Engineer: The target is an Asn/Gln amidotransferase domain-containing protein from Candidatus Gottesmanbacteria, possibly just one domain of it.

Target sequence: MLLNKLREDMTAALKKGDKTTLSVLRYVLSELNYSAIDKRGELTDEEIIKLLYKEIKKRQEAILLYRQGKREELAEKESKEIDIIKQYLPAQIPDREIIIVIDEVLESLNQAGSGQAGENHPGKIIGAVLAKLKGNADGSRVAVLVKERIK

Starting minibinder: MSFEEVYRRLRGARNFEEYLELFDEFSDEHWDEFEAIQSGDLSEETRERLARLLRLYREVHSEYYAREIREAAAQ

Folding the sequences together gives this model.
């Protein structure tokens, strides 16, 4: 289970003196603990993965701002934190494979006779694609690919 | 240390590096309680206390992160 791996790796980082990994994992686990309290139950691996993507996006945005301010050392620190968090994500589905699923969804909609009335509803297409991928891809990434595919 | 004192010290950090050191220190002080959250074996009183502390961590962390970004953008 993903949560146990995060905890084990945090403990290993403490024993190794890996301060960067320790700090990142402590913060991630703090956010997961808050979510678990709010839910009043255990988090699923899918819920944990969603939080990890959110944390990555936040750091990517910070990198852009640090580079605009010519603070490359801070951007590099954020980039290292992103690399740590990515280790806990499932193997990234290549864009090519996401596009295959998009085409399958589009073909299914056309065969069901929805092509005239519903063919250009990006939200419906995005939702169907995400369902087929079962949370193995970031929704923002899927949305971008869907919108480009139906241009 | 009381949660109010934790709050005051976290908000009183001078920069993000100092905040992170305090965050790590205070997280260690509460580590056993945090581990119990995922088991679900918490009294309602303890759950409410931990929710307040974790919400505090999120709020203060966001403030310092935004501050560091603003300072970097000031060139």

Analyst: Nothing here is measured: every structure and every effect on binding is a model's prediction.

Engineer: Does the A36R variant retain less affinity for the target than the starting design?

Analyst: No, it is predicted to retain about the same. Neither alanine nor arginine at this spot on binder helix 2 makes steady contact with the target. Elsewhere, binder Phe23 slips off target Tyr27 and binder Asp24 loses a backbone hydrogen bond to target Arg26, at no evident cost. The starting design remains the incumbent.

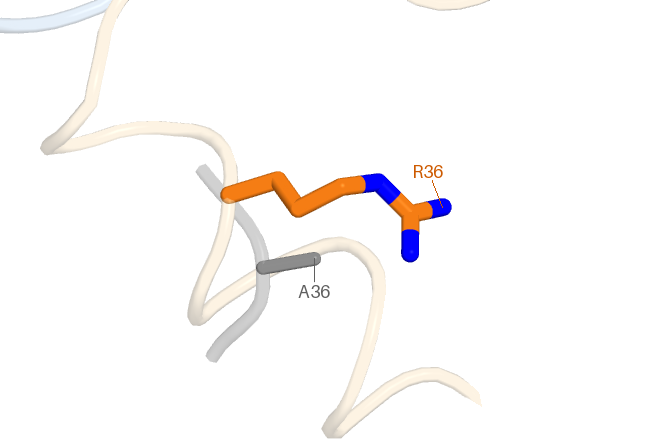
A36R, with no target residue near enough to draw; close-ups show the old side chain in gray, the new one in orange and target residues in blue. In every panel, a dashed line is a polar contact in that particular model; a bond that most other predictions lack is treated as absent in the text.

Engineer: Is this binder improved by D28R?

Analyst: It appears not; predicted binding hardly changes. Binder Asp28, on helix 2, forms a salt bridge with target Arg26. Arginine puts a like charge there instead, but also packs against Arg26. The packing may offset the repulsion, or the bridge may be worth little. Asp28 stays.

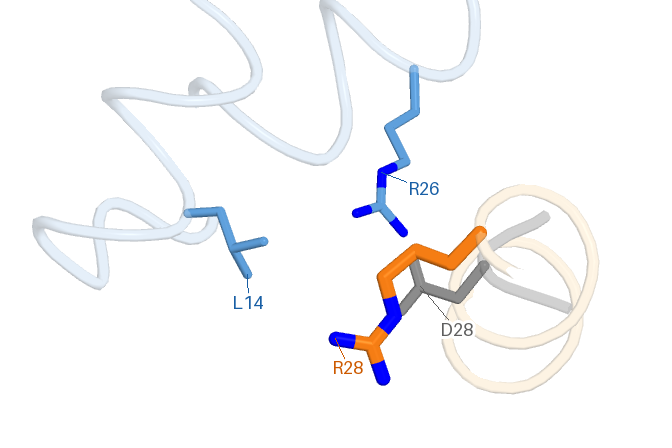
D28R beside target Leu14 and Arg26.

Engineer: Is Y65R likely to be harmful to binding?

Analyst: No, it is predicted to be beneficial. Binder Tyr65, on helix 3, packs against target Lys58 and Glu78 and hydrogen bonds to Glu78. Arginine trades that for a salt bridge with Glu78, while binder Glu68 gains a hydrogen bond to target Tyr66. A full positive charge is plausibly a better partner for the carboxylate than a hydroxyl is. This variant becomes the incumbent.

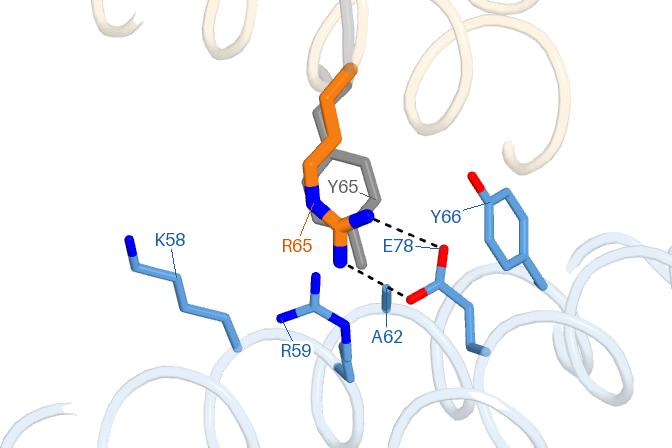
Y65R among target Lys58, Arg59, Ala62, Tyr66 and Glu78.

Engineer: I'm thinking about F23L+D24S+L50F for the binder. Worth it?

Analyst: Probably not; binding is predicted to fall sharply, and the model cannot place the binder with any confidence. In the incumbent, binder Phe23 lies against target Arg26, Tyr27 and Ser30, binder Asp24 pairs with Arg26, and binder Leu50 grazes target Ile37. Losing the aromatic ring or crowding position 50 could be responsible, but the mutations cannot be separated.

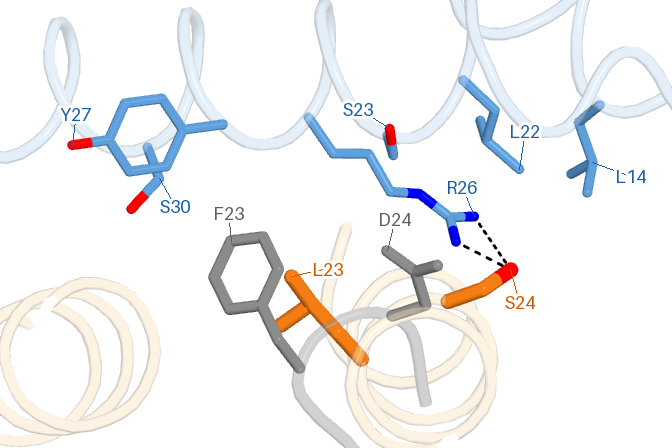
F23L and D24S near target Arg26, Tyr27 and Ser30.

Engineer: What happens to binding of the target when the binder carries F34L?

Analyst: Predicted binding stays about level. Binder Phe34, on helix 2, packs against target Asn33, whereas leucine only brushes Asn33 and Arg7. Binder Glu68 also loses its hydrogen bond to target Tyr66. The ring seems dispensable, but with nothing gained, Phe34 stays.

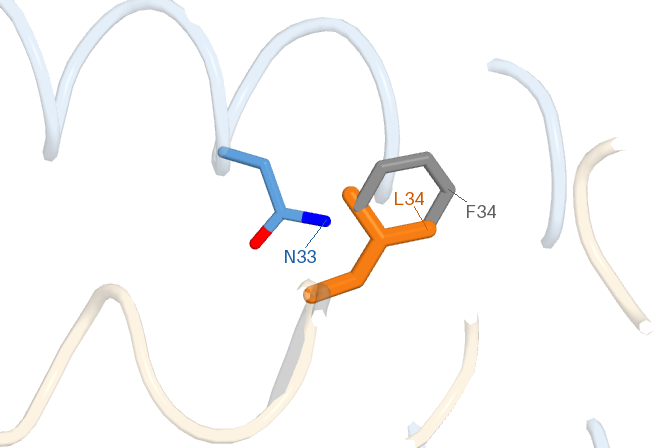
F34L beside target Asn33.

Engineer: Does the Q38G variant retain less affinity than the incumbent?

Analyst: No, its computed affinity is much the same. Binder Gln38 reaches from helix 2 to pack against target Leu3 and hydrogen bond to the backbone of Leu43, in a target loop. Glycine gives up both and just skims target Glu42, and binder Glu68 again loses its hydrogen bond. These contacts apparently carry little weight. The incumbent stands.

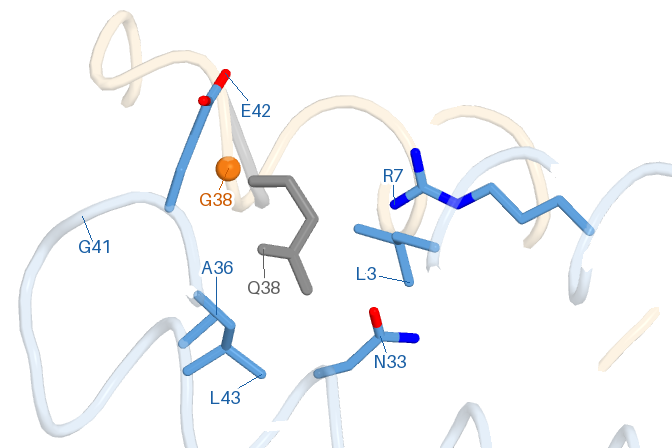
Q38G near target Leu3, Glu42 and Leu43.

Engineer: Is the binder improved by R65D?

Analyst: It appears not; predicted binding worsens. Aspartate loses the salt bridge to target Glu78 and makes only glancing contact with target Tyr66. The rest of the interface shifts too. Binder Tyr57 takes over from Phe23 against target Tyr27 and Ser30, binder Gln38 gains a backbone hydrogen bond with target Glu42, and binder Asp28 loses its salt bridge. A short acid is probably a poor match for Glu78, so Arg65 stays.

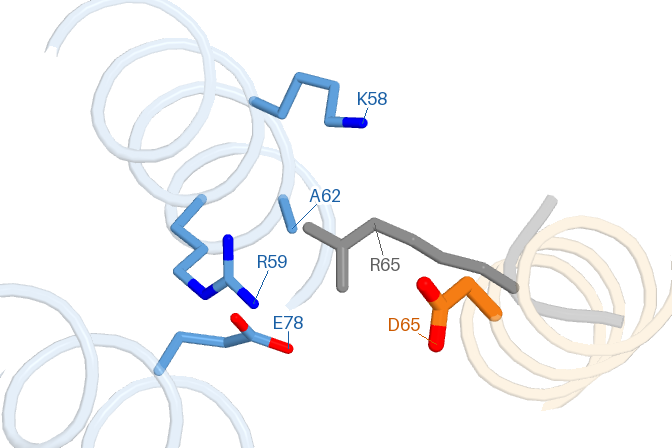
R65D among target Lys58, Arg59, Ala62 and Glu78.

Engineer: Is D24A likely to be harmful to binding?

Analyst: No, the prediction is that it helps. Binder Asp24 both packs against target Arg26 and forms a salt bridge with it; alanine keeps only the packing. Binder Glu68 also lets go of target Tyr66, so the contacts don't explain the gain. Alanine may stabilize helix 2, since it favors helices more than aspartate does, and binder Asp28 is still there to pair with Arg26. This is the new incumbent.

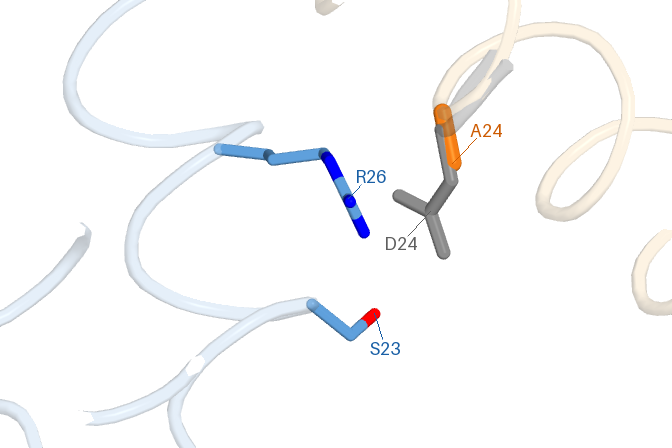
D24A beside target Ser23 and Arg26.

Engineer: Now consider S27I. Worth it?

Analyst: Probably not; a large drop in binding is predicted. Binder Ser27, on helix 2, has no lasting contact with the target. Isoleucine adds packing against target Arg26, while binder Glu35 loses its packing against target Arg7. Perhaps the branched, nonpolar side chain disturbs how the helix sits. Ser27 stays.

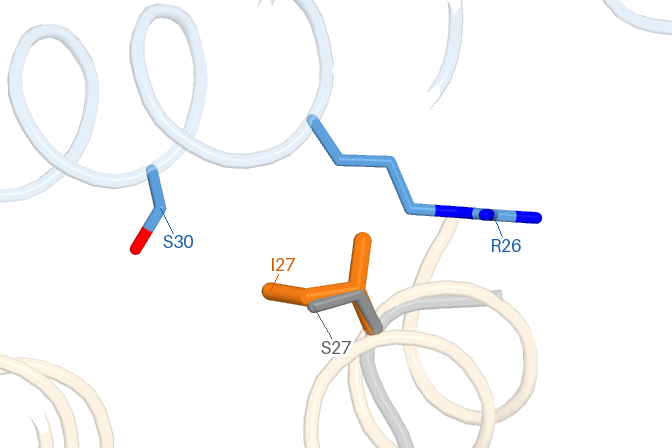
S27I near target Arg26 and Ser30.

Engineer: What happens to binding when the binder carries S27A?

Analyst: It is expected to deteriorate, though less than with isoleucine. Alanine also packs against target Arg26, with no contacts lost elsewhere. Bulk alone therefore cannot explain both results. Both mutations remove the serine hydroxyl, which may have a role the target contacts don't reveal, with isoleucine's size adding a further penalty. Serine is kept.

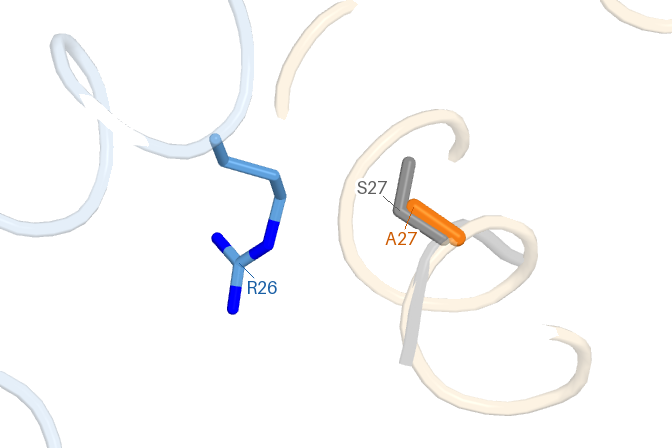
S27A beside target Arg26.

Engineer: Does the I69Y variant retain less affinity than the incumbent?

Analyst: Yes, it is predicted to retain far less. Binder Ile69, late in helix 3, packs against target Ala62, Leu65 and Tyr66. Tyrosine touches the same residues, and farther away binder Glu35 comes off target Arg7. The local contacts don't account for such a loss, but this largely nonpolar patch may fit isoleucine and have no room for a long, polar-tipped ring. Ile69 stays.

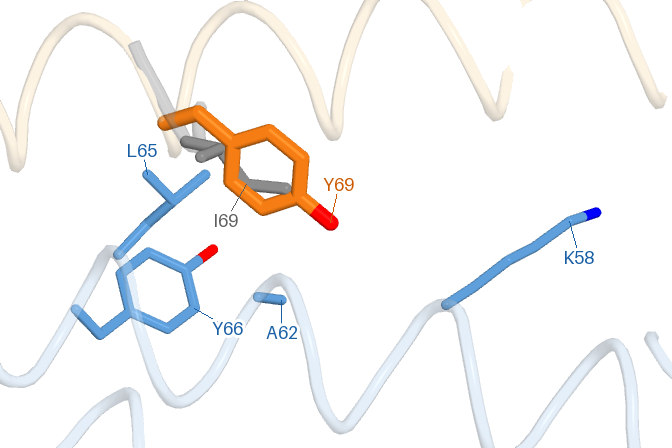
I69Y against target Ala62, Leu65 and Tyr66.

Engineer: Is the binder improved by D32E?

Analyst: It appears not; essentially nothing changes in the prediction. Binder position 32, on helix 2, makes no steady contact with the target as either acid, and the charge is the same. The incumbent is unchanged.

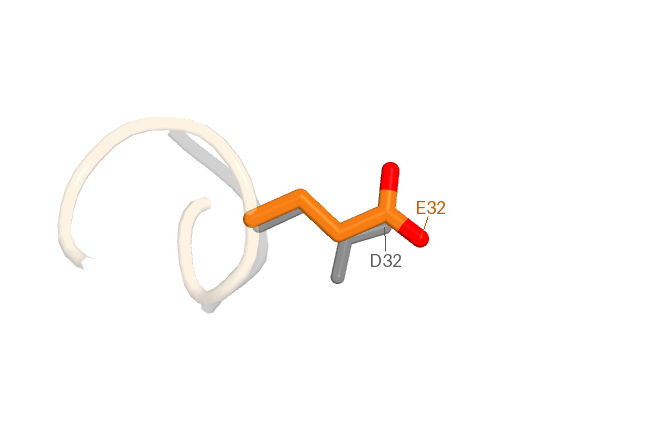
D32E, with no target residue close enough to be drawn.

Engineer: Is F23D+H61I+A73T likely to be harmful to binding?

Analyst: Yes, it is predicted to be very harmful, and no reliable bound arrangement emerges. The mutations remove the ring of binder Phe23 from target Arg26, Tyr27 and Ser30, and that of binder His61 from Tyr27. They also enlarge binder Ala73, which lightly touches target Leu65 and Gly69. Both variants that replace Phe23 fare badly, which casts suspicion on that change, but neither isolates it. The incumbent stands.

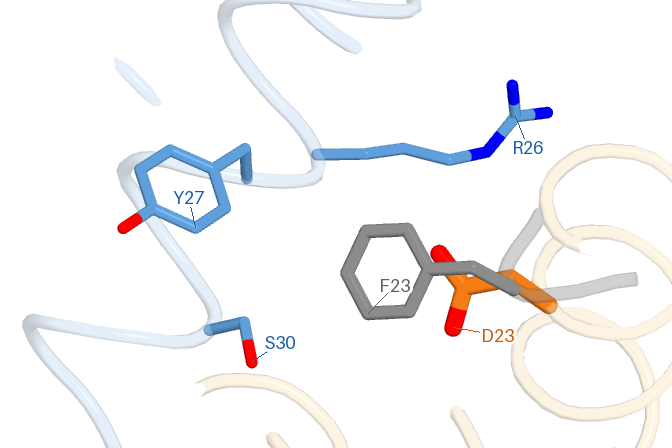
F23D near target Arg26, Tyr27 and Ser30, with the variant laid onto the earlier design's pose.

Engineer: How about L50I+A51L+E68Y, all on helix 3? Worth it?

Analyst: Probably not; binding is predicted to fall steeply. Binder Ile50 packs against target Ile37, which leucine only grazed. Binder Leu51 spreads over target Tyr34, Ile37 and Asp38, where alanine met just Ile37, and binder Arg47 gains hydrogen bonds to the nearby target backbone.

Against that, binder Tyr68 loses the glutamate's faint contact with target Tyr66 and Leu74, binder Ile37 leaves target Ala36, and binder Gln38 leaves target Leu3. Added bulk may lever helix 2 away, though no single mutation can be blamed. None is kept.

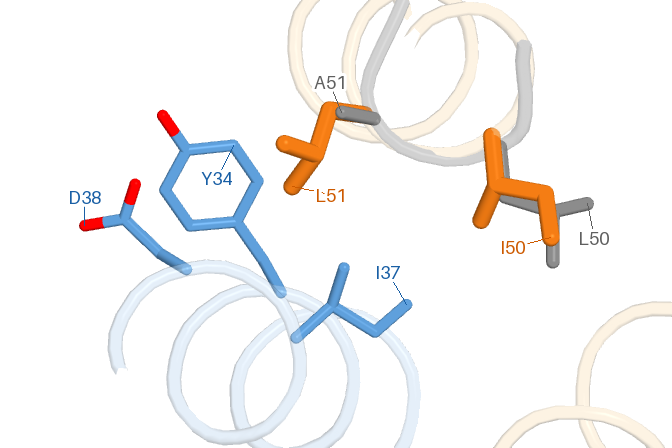
L50I and A51L facing target Tyr34, Ile37 and Asp38.

Engineer: What happens to binding when the binder carries E35N+A51G+E68M?

Analyst: It is predicted to improve. Binder Asn35 keeps the glutamate's packing and backbone hydrogen bond with target Arg7, and adds a side-chain hydrogen bond. Binder Gly51 only brushes target Tyr34 and Ile37. Binder Met68 packs against target Tyr66 and Leu74, a greasy surface that plausibly suits it better than a charged side chain.

Binder Phe34 also gains a backbone hydrogen bond to target Asn33, and binder Tyr57 replaces Phe23 against target Tyr27 and Ser30. The credit belongs to the set as a whole, and all three mutations enter the incumbent.

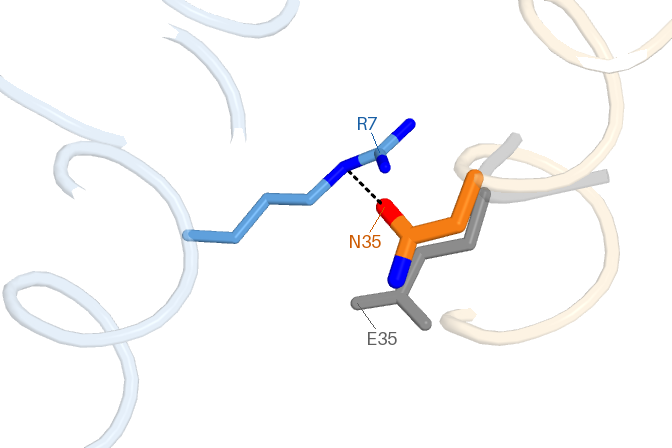
E35N beside target Arg7.

Engineer: Does the R58L variant retain less affinity than the incumbent?

Analyst: No, modelled affinity is about the same. Binder Arg58, on helix 3, packs against target Glu31 and Tyr34 and forms a salt bridge with Glu31. Leucine loses the bridge but extends the packing to target Tyr27 and Ser30, while binder Gln38 picks up contacts with target Asn33 and Glu42. The wider packing may compensate for the lost charge pair. Arg58 stays.

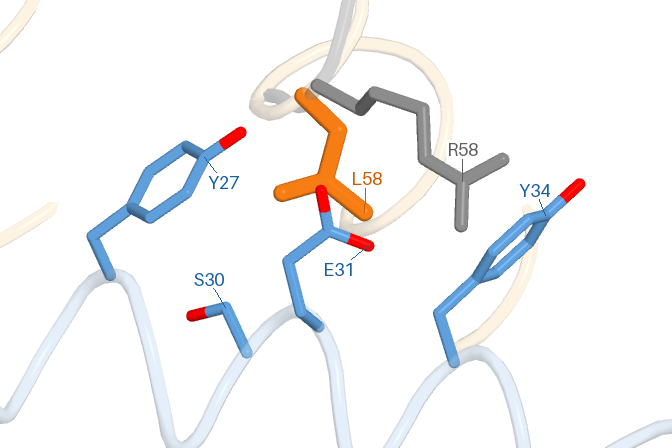
R58L among target Tyr27, Ser30, Glu31 and Tyr34.

Engineer: Is the binder improved by N35Q+E44Y+R65Y?

Analyst: It appears not; predicted binding worsens. Binder Gln35 makes the same kinds of contact with target Arg7 as asparagine, though binder Phe34 loses its bond to target Asn33. Binder Tyr44 gives up the glutamate's salt bridge with target Arg40 and finds no replacement.

Binder Tyr65 avoids the arginine's like-charge approach to target Lys58 and Arg59 and packs against Ala62 and Glu78, but has only a hydrogen bond to Glu78 in place of the salt bridge. That fits the earlier preference for arginine, although the other mutations may contribute. The incumbent stands.

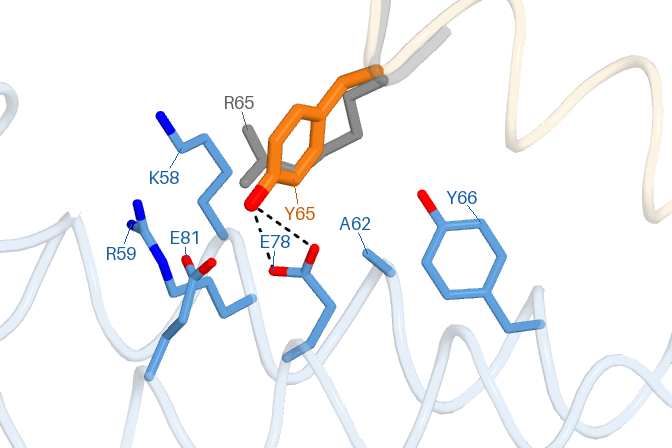
R65Y among target Lys58, Arg59, Ala62 and Glu78.

Engineer: Which design comes out best overall?

Analyst: The one carrying D24A+E35N+A51G+Y65R+E68M. It is predicted to bind far better than the starting design, with a confidently modelled interface.

Final sequence: MSFEEVYRRLRGARNFEEYLELFAEFSDEHWDEFNAIQSGDLSEETRERLGRLLRLYREVHSEYRARMIREAAAQ

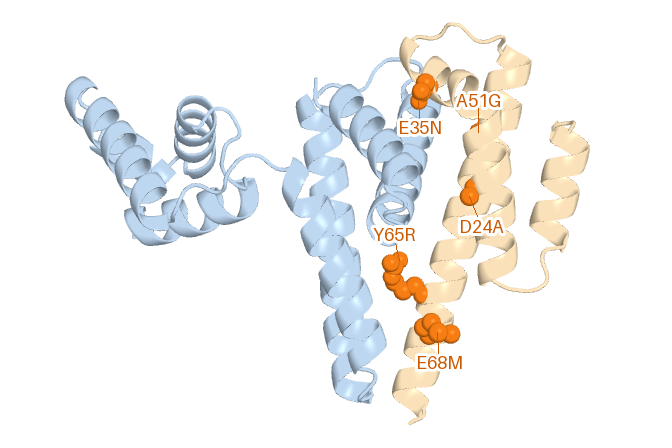
The whole final complex, with the target in pale blue, the binder in pale orange and side chains that differ from the start as orange spheres.

Engineer: So what does this target want from a binder?

Analyst: On helix 3, the predictions favor arginine at binder position 65 to pair with target Glu78, and isoleucine at 69 against target Ala62, Leu65 and Tyr66. On helix 2, they favor alanine at 24 beside target Arg26, and serine at 27. Asn35 at target Arg7, Gly51 near target Ile37 and Met68 on target Tyr66 and Leu74 are favored as a group.

Binder Phe23 and His61 look worth keeping, on evidence from combined mutations only. Binder Trp31, Ile37, Leu54, Tyr57 and Ala72 supply further packing but are never varied. Positions 28, 32, 34, 36, 38 and 58 each tolerate the substitution tried.

The predictions argue against aspartate at 65, tyrosine at 69, nonpolar replacements at 27 and, less certainly, added bulk around 50 and 51. They also show that an extra contact need not help, and that a salt bridge can matter at target Glu78 yet be dispensable at Arg26.